Scientist: The target is Rpo4, an RNA polymerase subunit from a Thermoprotei archaeon.

Target sequence: MIKVLRKKMLTLPEVEKLLREKAKNTELSSTEQLTLDYVSKVSKIKAEGAVKLFEKLLEFGVKEETAVQIINILPDNEEELRIILIPEGKFYSHEELRSMLELIEKIRKEYGKK

Starting binder: DEELEIIIKWLILILERFQFLESQAEDGGGDDEDARAARRMLSKLRPPGDFEEILEEFLSEIFED

The two are predicted to dock like this:
């Protein structure tokens, strides 16, 4: 049970937080620094928001891989969200897509990066 | 190293999503709403700069060890 965390896929905000915390105590390798540079540019929300959004997306029934991609991309509209959901292999109604987008916007508003 | 494993996993997920979005952007011939949406999402993941060079450097460092 304790080792389950090794298999967790991290979102970009979570990778950013991990690397920033490591940098406080040690020098980052060139690979780690390049990763931090990239994730800091593309990440739009704080790691706490990413964790909450991940949990809520799983409640919608999306797969973990898809939830991570939604958080990494943060779609702005139903067309973008529908494309991210294609690998799920199922139909999402307009109401379901809108509900997910409202959740995403709530998280973006509360946990957005400056 | 555990941090390196985490970096490899997110990199693989990003690459898979990038390739998927590129295929969606190409399918529509430029006019389709899906192709335009895919291109917008690609730009979110590809900030100005040499993303492919950065990615190749990541891969070479990770797989050389």
């Amino acid at each position: 049970m304790i080792k389950v965390l090794r298999k967790k896929m991290l979102t970009l905000p979570e990778v950013e937080k991990l690397l920033r915390e490591k940098a406080k105590n040690t020098e980052l390798s060139s690979t780690e620094q390049l990763t931090l540079d990239y994730v800091s540019k593309v990440s739009k929300i704080k790691a706490e928001g990413a964790v909450k959004l991940f949990e809520k997306l799983l409640e919608f029934g999306v797969k973990e891989e898809t939830a991570v991609q939604i958080i990494n991309i943060l779609p702005d509209n139903e067309e973008e969200l529908r494309i991210i959901l294609i690998p799920e292999g199922k139909f999402y109604s307009h109401e379901e897509l809108r509900s997910m987008l409202e959740l995403i916007e709530k998280i973006r508003k509360e946990y957005g990066k400056k | 190293d555990e941090e390196l494993e985490i970096i490899i996993k997110w990199l693989i997920l990003i690459l898979e999503r990038f390739q998927f979005l590129e295929s969606q952007a190409e399918d529509g011939g430029g006019d389709d709403e899906d192709a335009r949406a895919a291109r917008r999402m690609l730009s979110k993941l590809r900030p100005p700069g040499d993303f492919e060079e950065i990615l190749e450097e990541f891969l070479s460092e990770i797989f050389e060890d």

How does the binder sit?

Colleague: It uses three helices. The first lays Trp10 against target Leu12, Val15, Thr35, Tyr38 and Val39. The second sets Met41 among target isoleucines, with salt bridges nearby. The third runs along target Thr31, Leu34 and Tyr38. All structures and binding effects here are computed, and none has been checked by experiment.

Scientist: Take Asp1 to Glu with Glu3 to Ile, in the binder's first helix and the tip before it. Asp1 has no steady contact, while Glu3 rests against target Lys22.

Colleague: The predicted effect is neutral, so the starting design remains the incumbent. Glu1 stays free and Ile3 still meets Lys22, suggesting that this contact needs no negative charge.

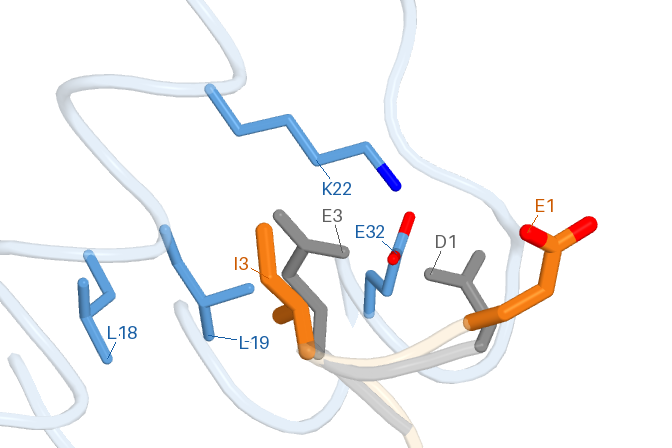
Asp1 to Glu and Glu3 to Ile near target Leu18, Leu19 and Lys22, with old side chains gray, new ones orange and target residues blue. Dashes in these pictures mark polar contacts in a single prediction; a bond that most other predictions lack is treated as absent in the text.

Scientist: What about Phe58 to Leu, in the third helix against target Thr31?

Colleague: No real change is predicted. Leucine keeps that contact and adds target Leu34, so the ring seems dispensable.

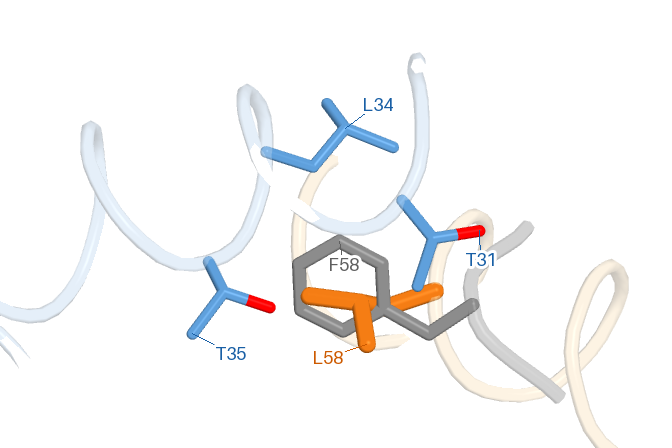
Phe58 to Leu beside target Thr31, Leu34 and Thr35.

Scientist: And Ile54 to Leu, one turn earlier, touching target Leu34?

Colleague: The predicted effect is neutral. Leucine also reaches target Thr35 and Tyr38, but the wider contact brings no evident benefit.

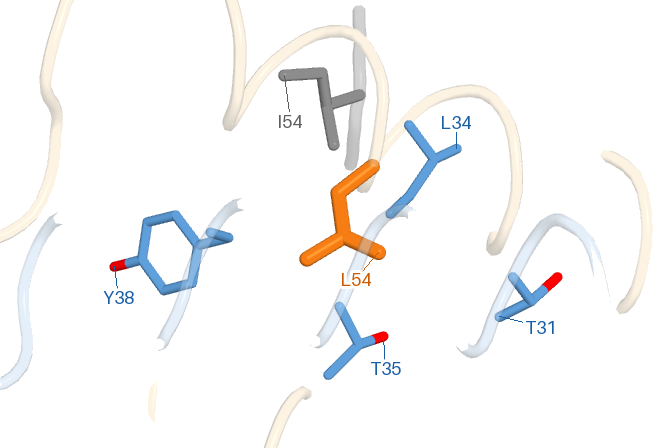
Ile54 to Leu with target Leu34, Thr35 and Tyr38.

Scientist: Met41 nestles among target Ile73, Glu80, Ile83 and Ile84. How does Met41 to Ile fare?

Colleague: It comes out level in the prediction, and methionine stays. Isoleucine keeps the same partners, so this largely greasy patch apparently accepts either shape.

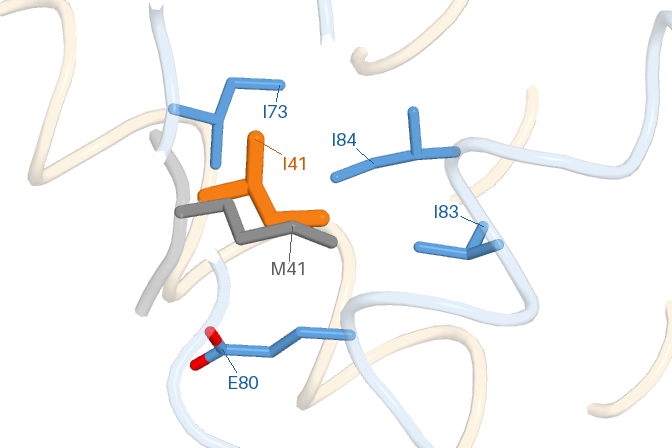
Met41 to Ile among target Ile73, Glu80, Ile83 and Ile84.

Scientist: Consider Arg17 to Gly, in the first helix. The arginine lies against target Gln69 and Ile73.

Colleague: The predicted effect is positive, and this mutant becomes the incumbent. Glycine only grazes Gln69, but binder Phe20 gains target Pro87, and binder Gln24 gains target Ile83. Glycine usually destabilizes helices, yet removing the long side chain may let this one settle closer.

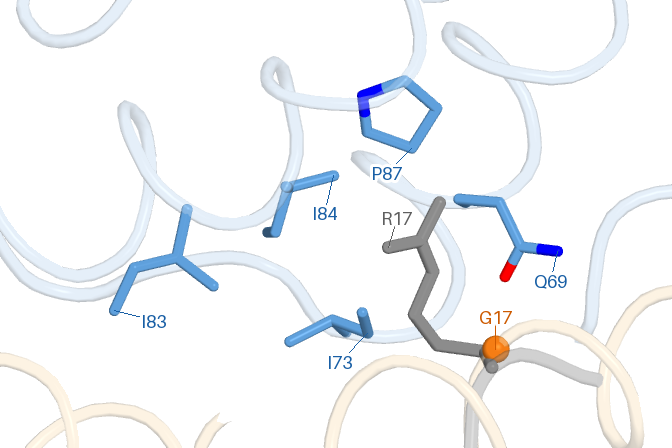
Arg17 to Gly near target Gln69, Ile73, Ile83 and Pro87.

Scientist: What of Leu45 to Thr? This second-helix leucine touches target Ile73, and its backbone hydrogen-bonds to target Tyr38.

Colleague: Here the predicted effect is negative. Threonine still meets Ile73, but the Tyr38 bond disappears, as does binder Glu61's bond to target Thr31. A short, polar side chain may seat the binder less reliably.

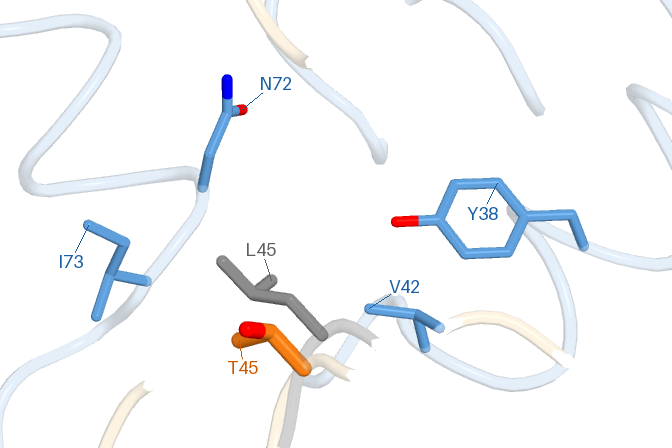
Leu45 to Thr beside target Tyr38 and Ile73.

Scientist: Suppose Leu45 to Thr comes with Ile6 to Glu and Leu13 to Thr, both in the first helix. Ile6 touches target Arg6 and Leu10; Leu13 touches target Met9 and bonds through its backbone to target Gln69.

Colleague: The predicted effect is neutral, leaving the incumbent in place. Glu6 retains only Leu10, and Thr13 only the Gln69 bond. Thr45 now keeps its Tyr38 bond, so threonine's cost seems to depend on context.

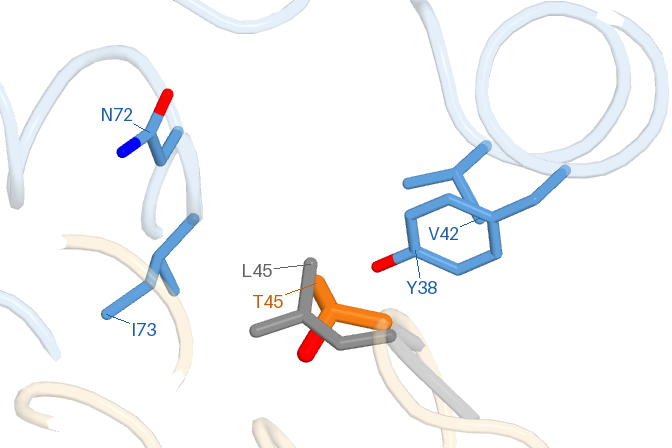
Leu45 to Thr with target Tyr38, Val42, Asn72 and Ile73.

Scientist: How about Ile6 to Arg with Phe51 to Leu? Ile6 has those same partners, and Phe51, in the third helix, leans on target Tyr38.

Colleague: The predicted effect is positive, and both substitutions carry forward. Binder Arg6 keeps Leu10, and Leu51 keeps Tyr38. Binder Trp10 gives up target Thr35 but gains Leu10 and a hydrogen bond to target Asn72. That reseating may explain the gain, though neither substitution can take sole credit.

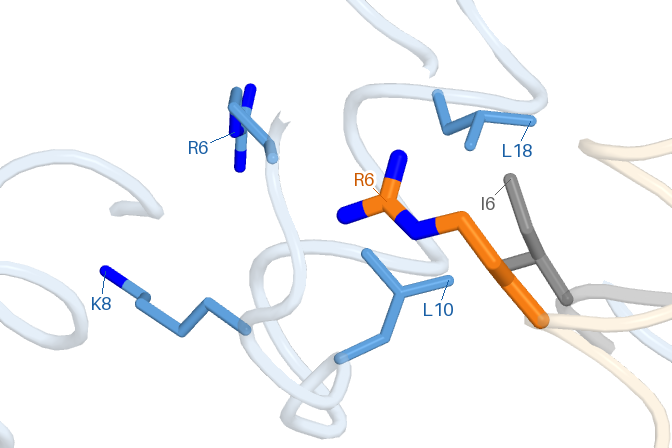
Ile6 to Arg near target Arg6, Lys8 and Leu10.

Scientist: Take Lys9 to Asp with Leu13 to Val. Lys9 has no steady partner; Leu13 now touches target Glu65 and Val68 and still bonds to Gln69.

Colleague: Essentially no change is predicted, and neither is kept. Asp9 stays free, while Val13 shifts to target Met9. The Gln69 bond survives, plausibly because it uses the backbone.

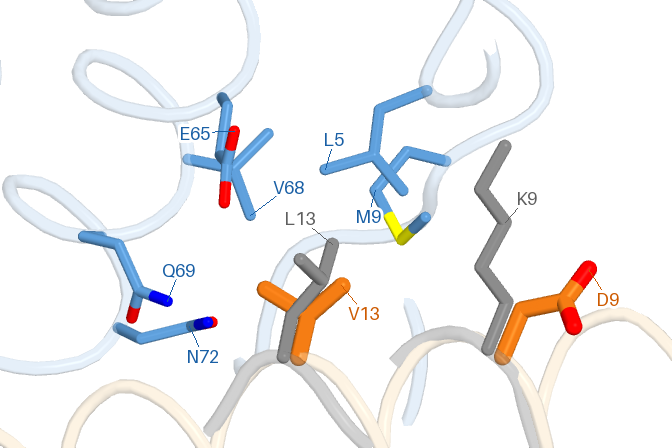
Lys9 to Asp and Leu13 to Val near target Met9, Glu65, Val68 and Gln69.

Scientist: In the third helix, Ile54 touches target Leu34 and Thr35, and Glu61 hydrogen-bonds to target Thr31. What follows from Ile54 to Ser with Glu61 to Leu?

Colleague: The predicted effect is strongly negative. Serine scarcely reaches Leu34, leucine finds no steady partner, and binder Trp10 loses its Asn72 bond. Removing both a hydrophobic and a polar anchor probably loosens this helix.

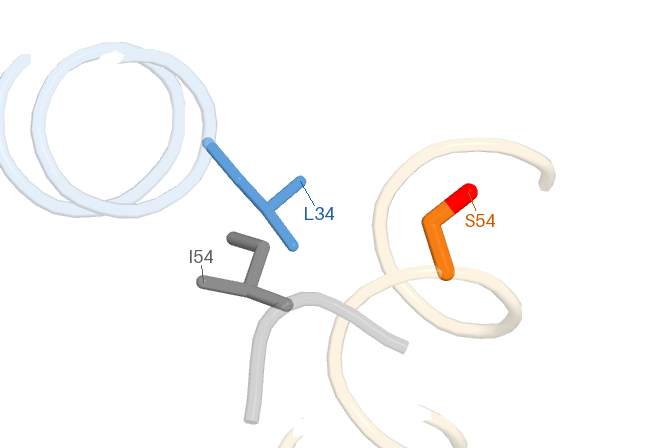
Ile54 to Ser beside target Leu34, with the old binder overlaid on the new pose.

Scientist: And Pro47 to Gly, Glu57 to Ala and Phe58 to Leu together? Pro47, in a loop, now lacks steady contacts. Glu57 and Phe58 touch target Thr31, and Phe58 also meets Glu32.

Colleague: This mutant's predicted effect is positive, making it the incumbent. Gly47 brushes target Tyr38 and Val42, Ala57 brushes Thr31, and Leu58 stays against Thr31. Binder Pro48 gains target Asp37 and Tyr38, and binder Lys44 regains a bond to target Leu74's backbone. A more flexible loop may help. Phe58 to Leu alone was neutral earlier, but the contributions here aren't separated.

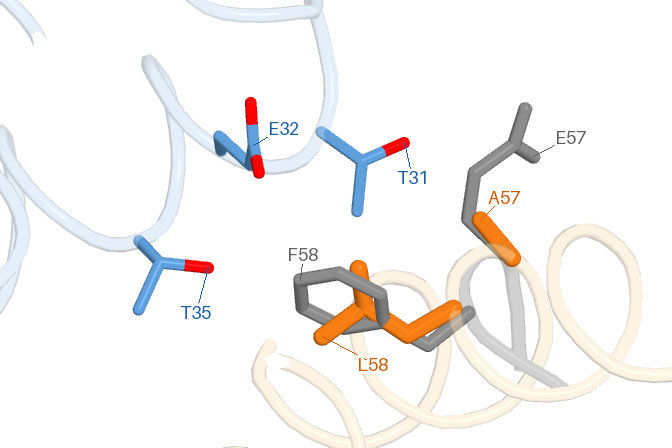
Glu57 to Ala and Phe58 to Leu near target Thr31, Glu32 and Thr35.

Scientist: What about Lys44 to Arg with Ile54 to Leu? Besides that Leu74 bond, Lys44 forms salt bridges from the second helix to target Asp76 and Glu80. Ile54 touches target Leu34.

Colleague: The predicted effect is negative. Arginine keeps lysine's partners and Leu54 adds target Thr35 and Tyr38, but binder Leu45 loses target Ile73, and Pro48 loses Asp37 and Tyr38. Since Leu54 alone was neutral earlier, arginine's bulk is a suspect, though unproven.

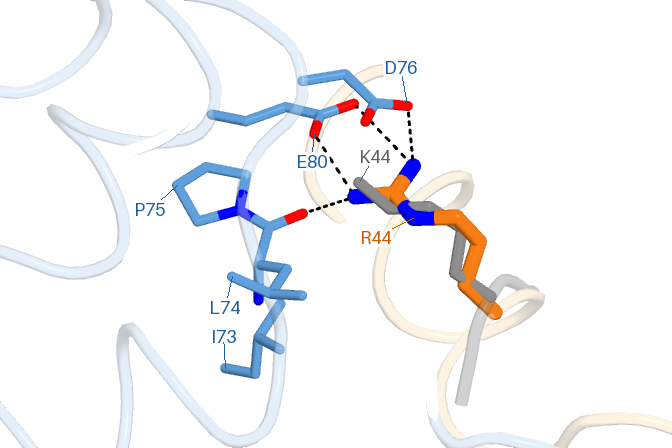
Lys44 to Arg beside target Leu74, Asp76 and Glu80.

Scientist: Consider Ile14 to Leu with Arg46 to Ile. Ile14, in the first helix, meets target Tyr38 and Asn72; the loop's Arg46 just skims target Tyr38 and Val42.

Colleague: A large negative effect is predicted. Leu14 keeps only Asn72, Ile46 has no steady contact, and binder Pro48 again loses Asp37 and Tyr38. The fit around Tyr38 seems sensitive to shape, but either substitution could be responsible.

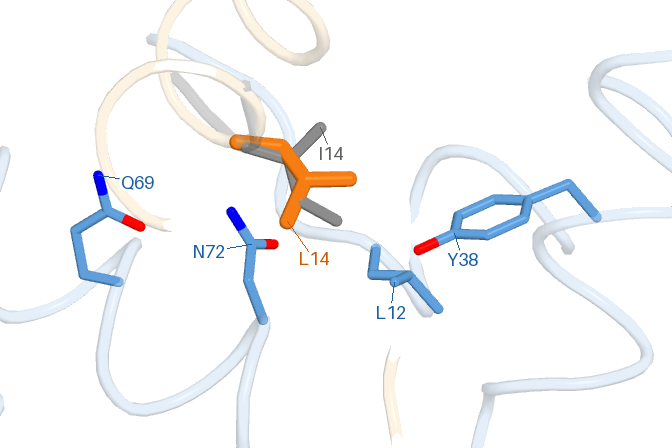
Ile14 to Leu near target Tyr38 and Asn72.

Scientist: How do Phe18 to Tyr, Met41 to Gln and Leu45 to Phe fare together? Phe18, in the first helix, grazes target Tyr38. Met41 sits among the isoleucines, and Leu45 holds target Tyr38 and Ile73.

Colleague: The predicted effect is strongly negative. The binder's placement is too uncertain to read contacts from. Polar glutamine in a greasy patch, or crowding by the ring at 45, could be to blame.

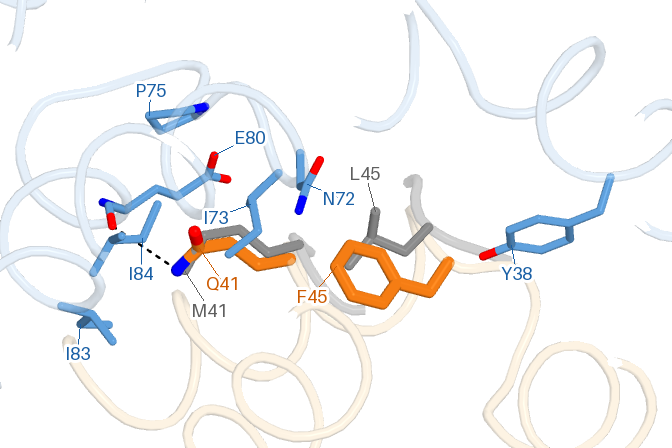
Met41 to Gln and Leu45 to Phe near target Tyr38, Ile73, Ile83 and Ile84.

Scientist: And Gln24 to Trp with Leu45 to Tyr? Gln24, in the first helix, lightly touches target Ile83 and Ile86; Leu45 is as before.

Colleague: The predicted effect is negative, by a wide margin. Trp24 presses against both isoleucines. Tyr45 keeps leucine's contacts, adds target Val42 and bonds to the backbone of target Asn72 and Ile73. However, binder Lys44 loses its Leu74 bond, and Pro48 loses Asp37 and Tyr38. The large rings may gain contacts by displacing their neighbors.

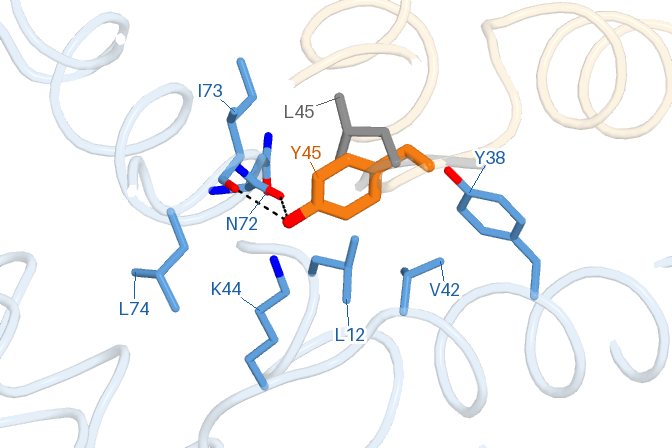
Leu45 to Tyr among target Tyr38, Val42, Asn72 and Ile73.

Scientist: What does Lys44 to Ser do? The lysine engages target Leu74, Asp76 and Glu80.

Colleague: Its predicted effect is negative. Serine only brushes target Val42, Lys44 and Ile73. Short and uncharged, it makes neither the salt bridges nor the backbone bond, which likely explains the loss.

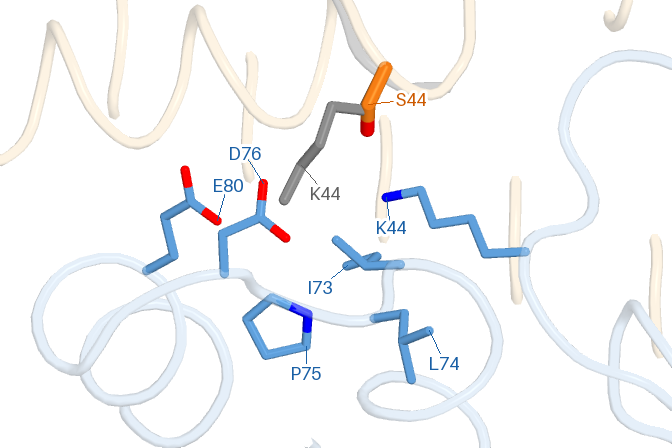
Binder Lys44 to Ser near target Ile73, Leu74, Asp76 and Glu80.

Scientist: Which design is best overall?

Colleague: The incumbent, which carries Ile6 to Arg, Arg17 to Gly, Pro47 to Gly, Phe51 to Leu, Glu57 to Ala and Phe58 to Leu. It is predicted to be far better than the start, with a confidently modeled interface.

Final binder: DEELERIIKWLILILEGFQFLESQAEDGGGDDEDARAARRMLSKLRGPGDLEEILEALLSEIFED

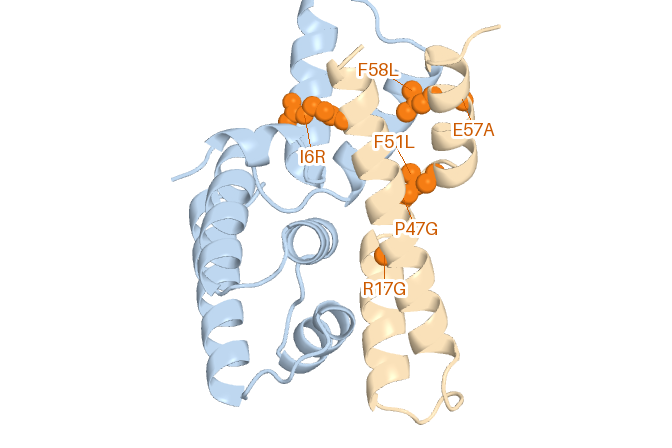
The final complex, with the target pale blue, the binder pale orange and side chains that differ from the start as orange spheres.

Scientist: So what does this target want from a binder?

Colleague: The predictions favor a hydrophobic core: binder Trp10, Ile14 and Leu45 around target Tyr38, and methionine or isoleucine at 41 against the target's isoleucines, with Phe20 nearby. They favor lysine at 44 for target Asp76 and Glu80, while binder Arg40 and Asp34 pair with target Glu80 and Arg82. Glycine suits position 17, and the best design's loop lays Pro48 on Tyr38. Along the third helix, medium-sized hydrophobic side chains at 51, 54 and 58 suffice, with Glu61 bonding to target Thr31.

They disfavor shortening Lys44 or stripping positions 54 and 61 of their contacts together. Rings at 45 and glutamine at 41 deserve caution, though they appear only in combined mutants. Above all, avoid adding contacts at the expense of the fit around Tyr38.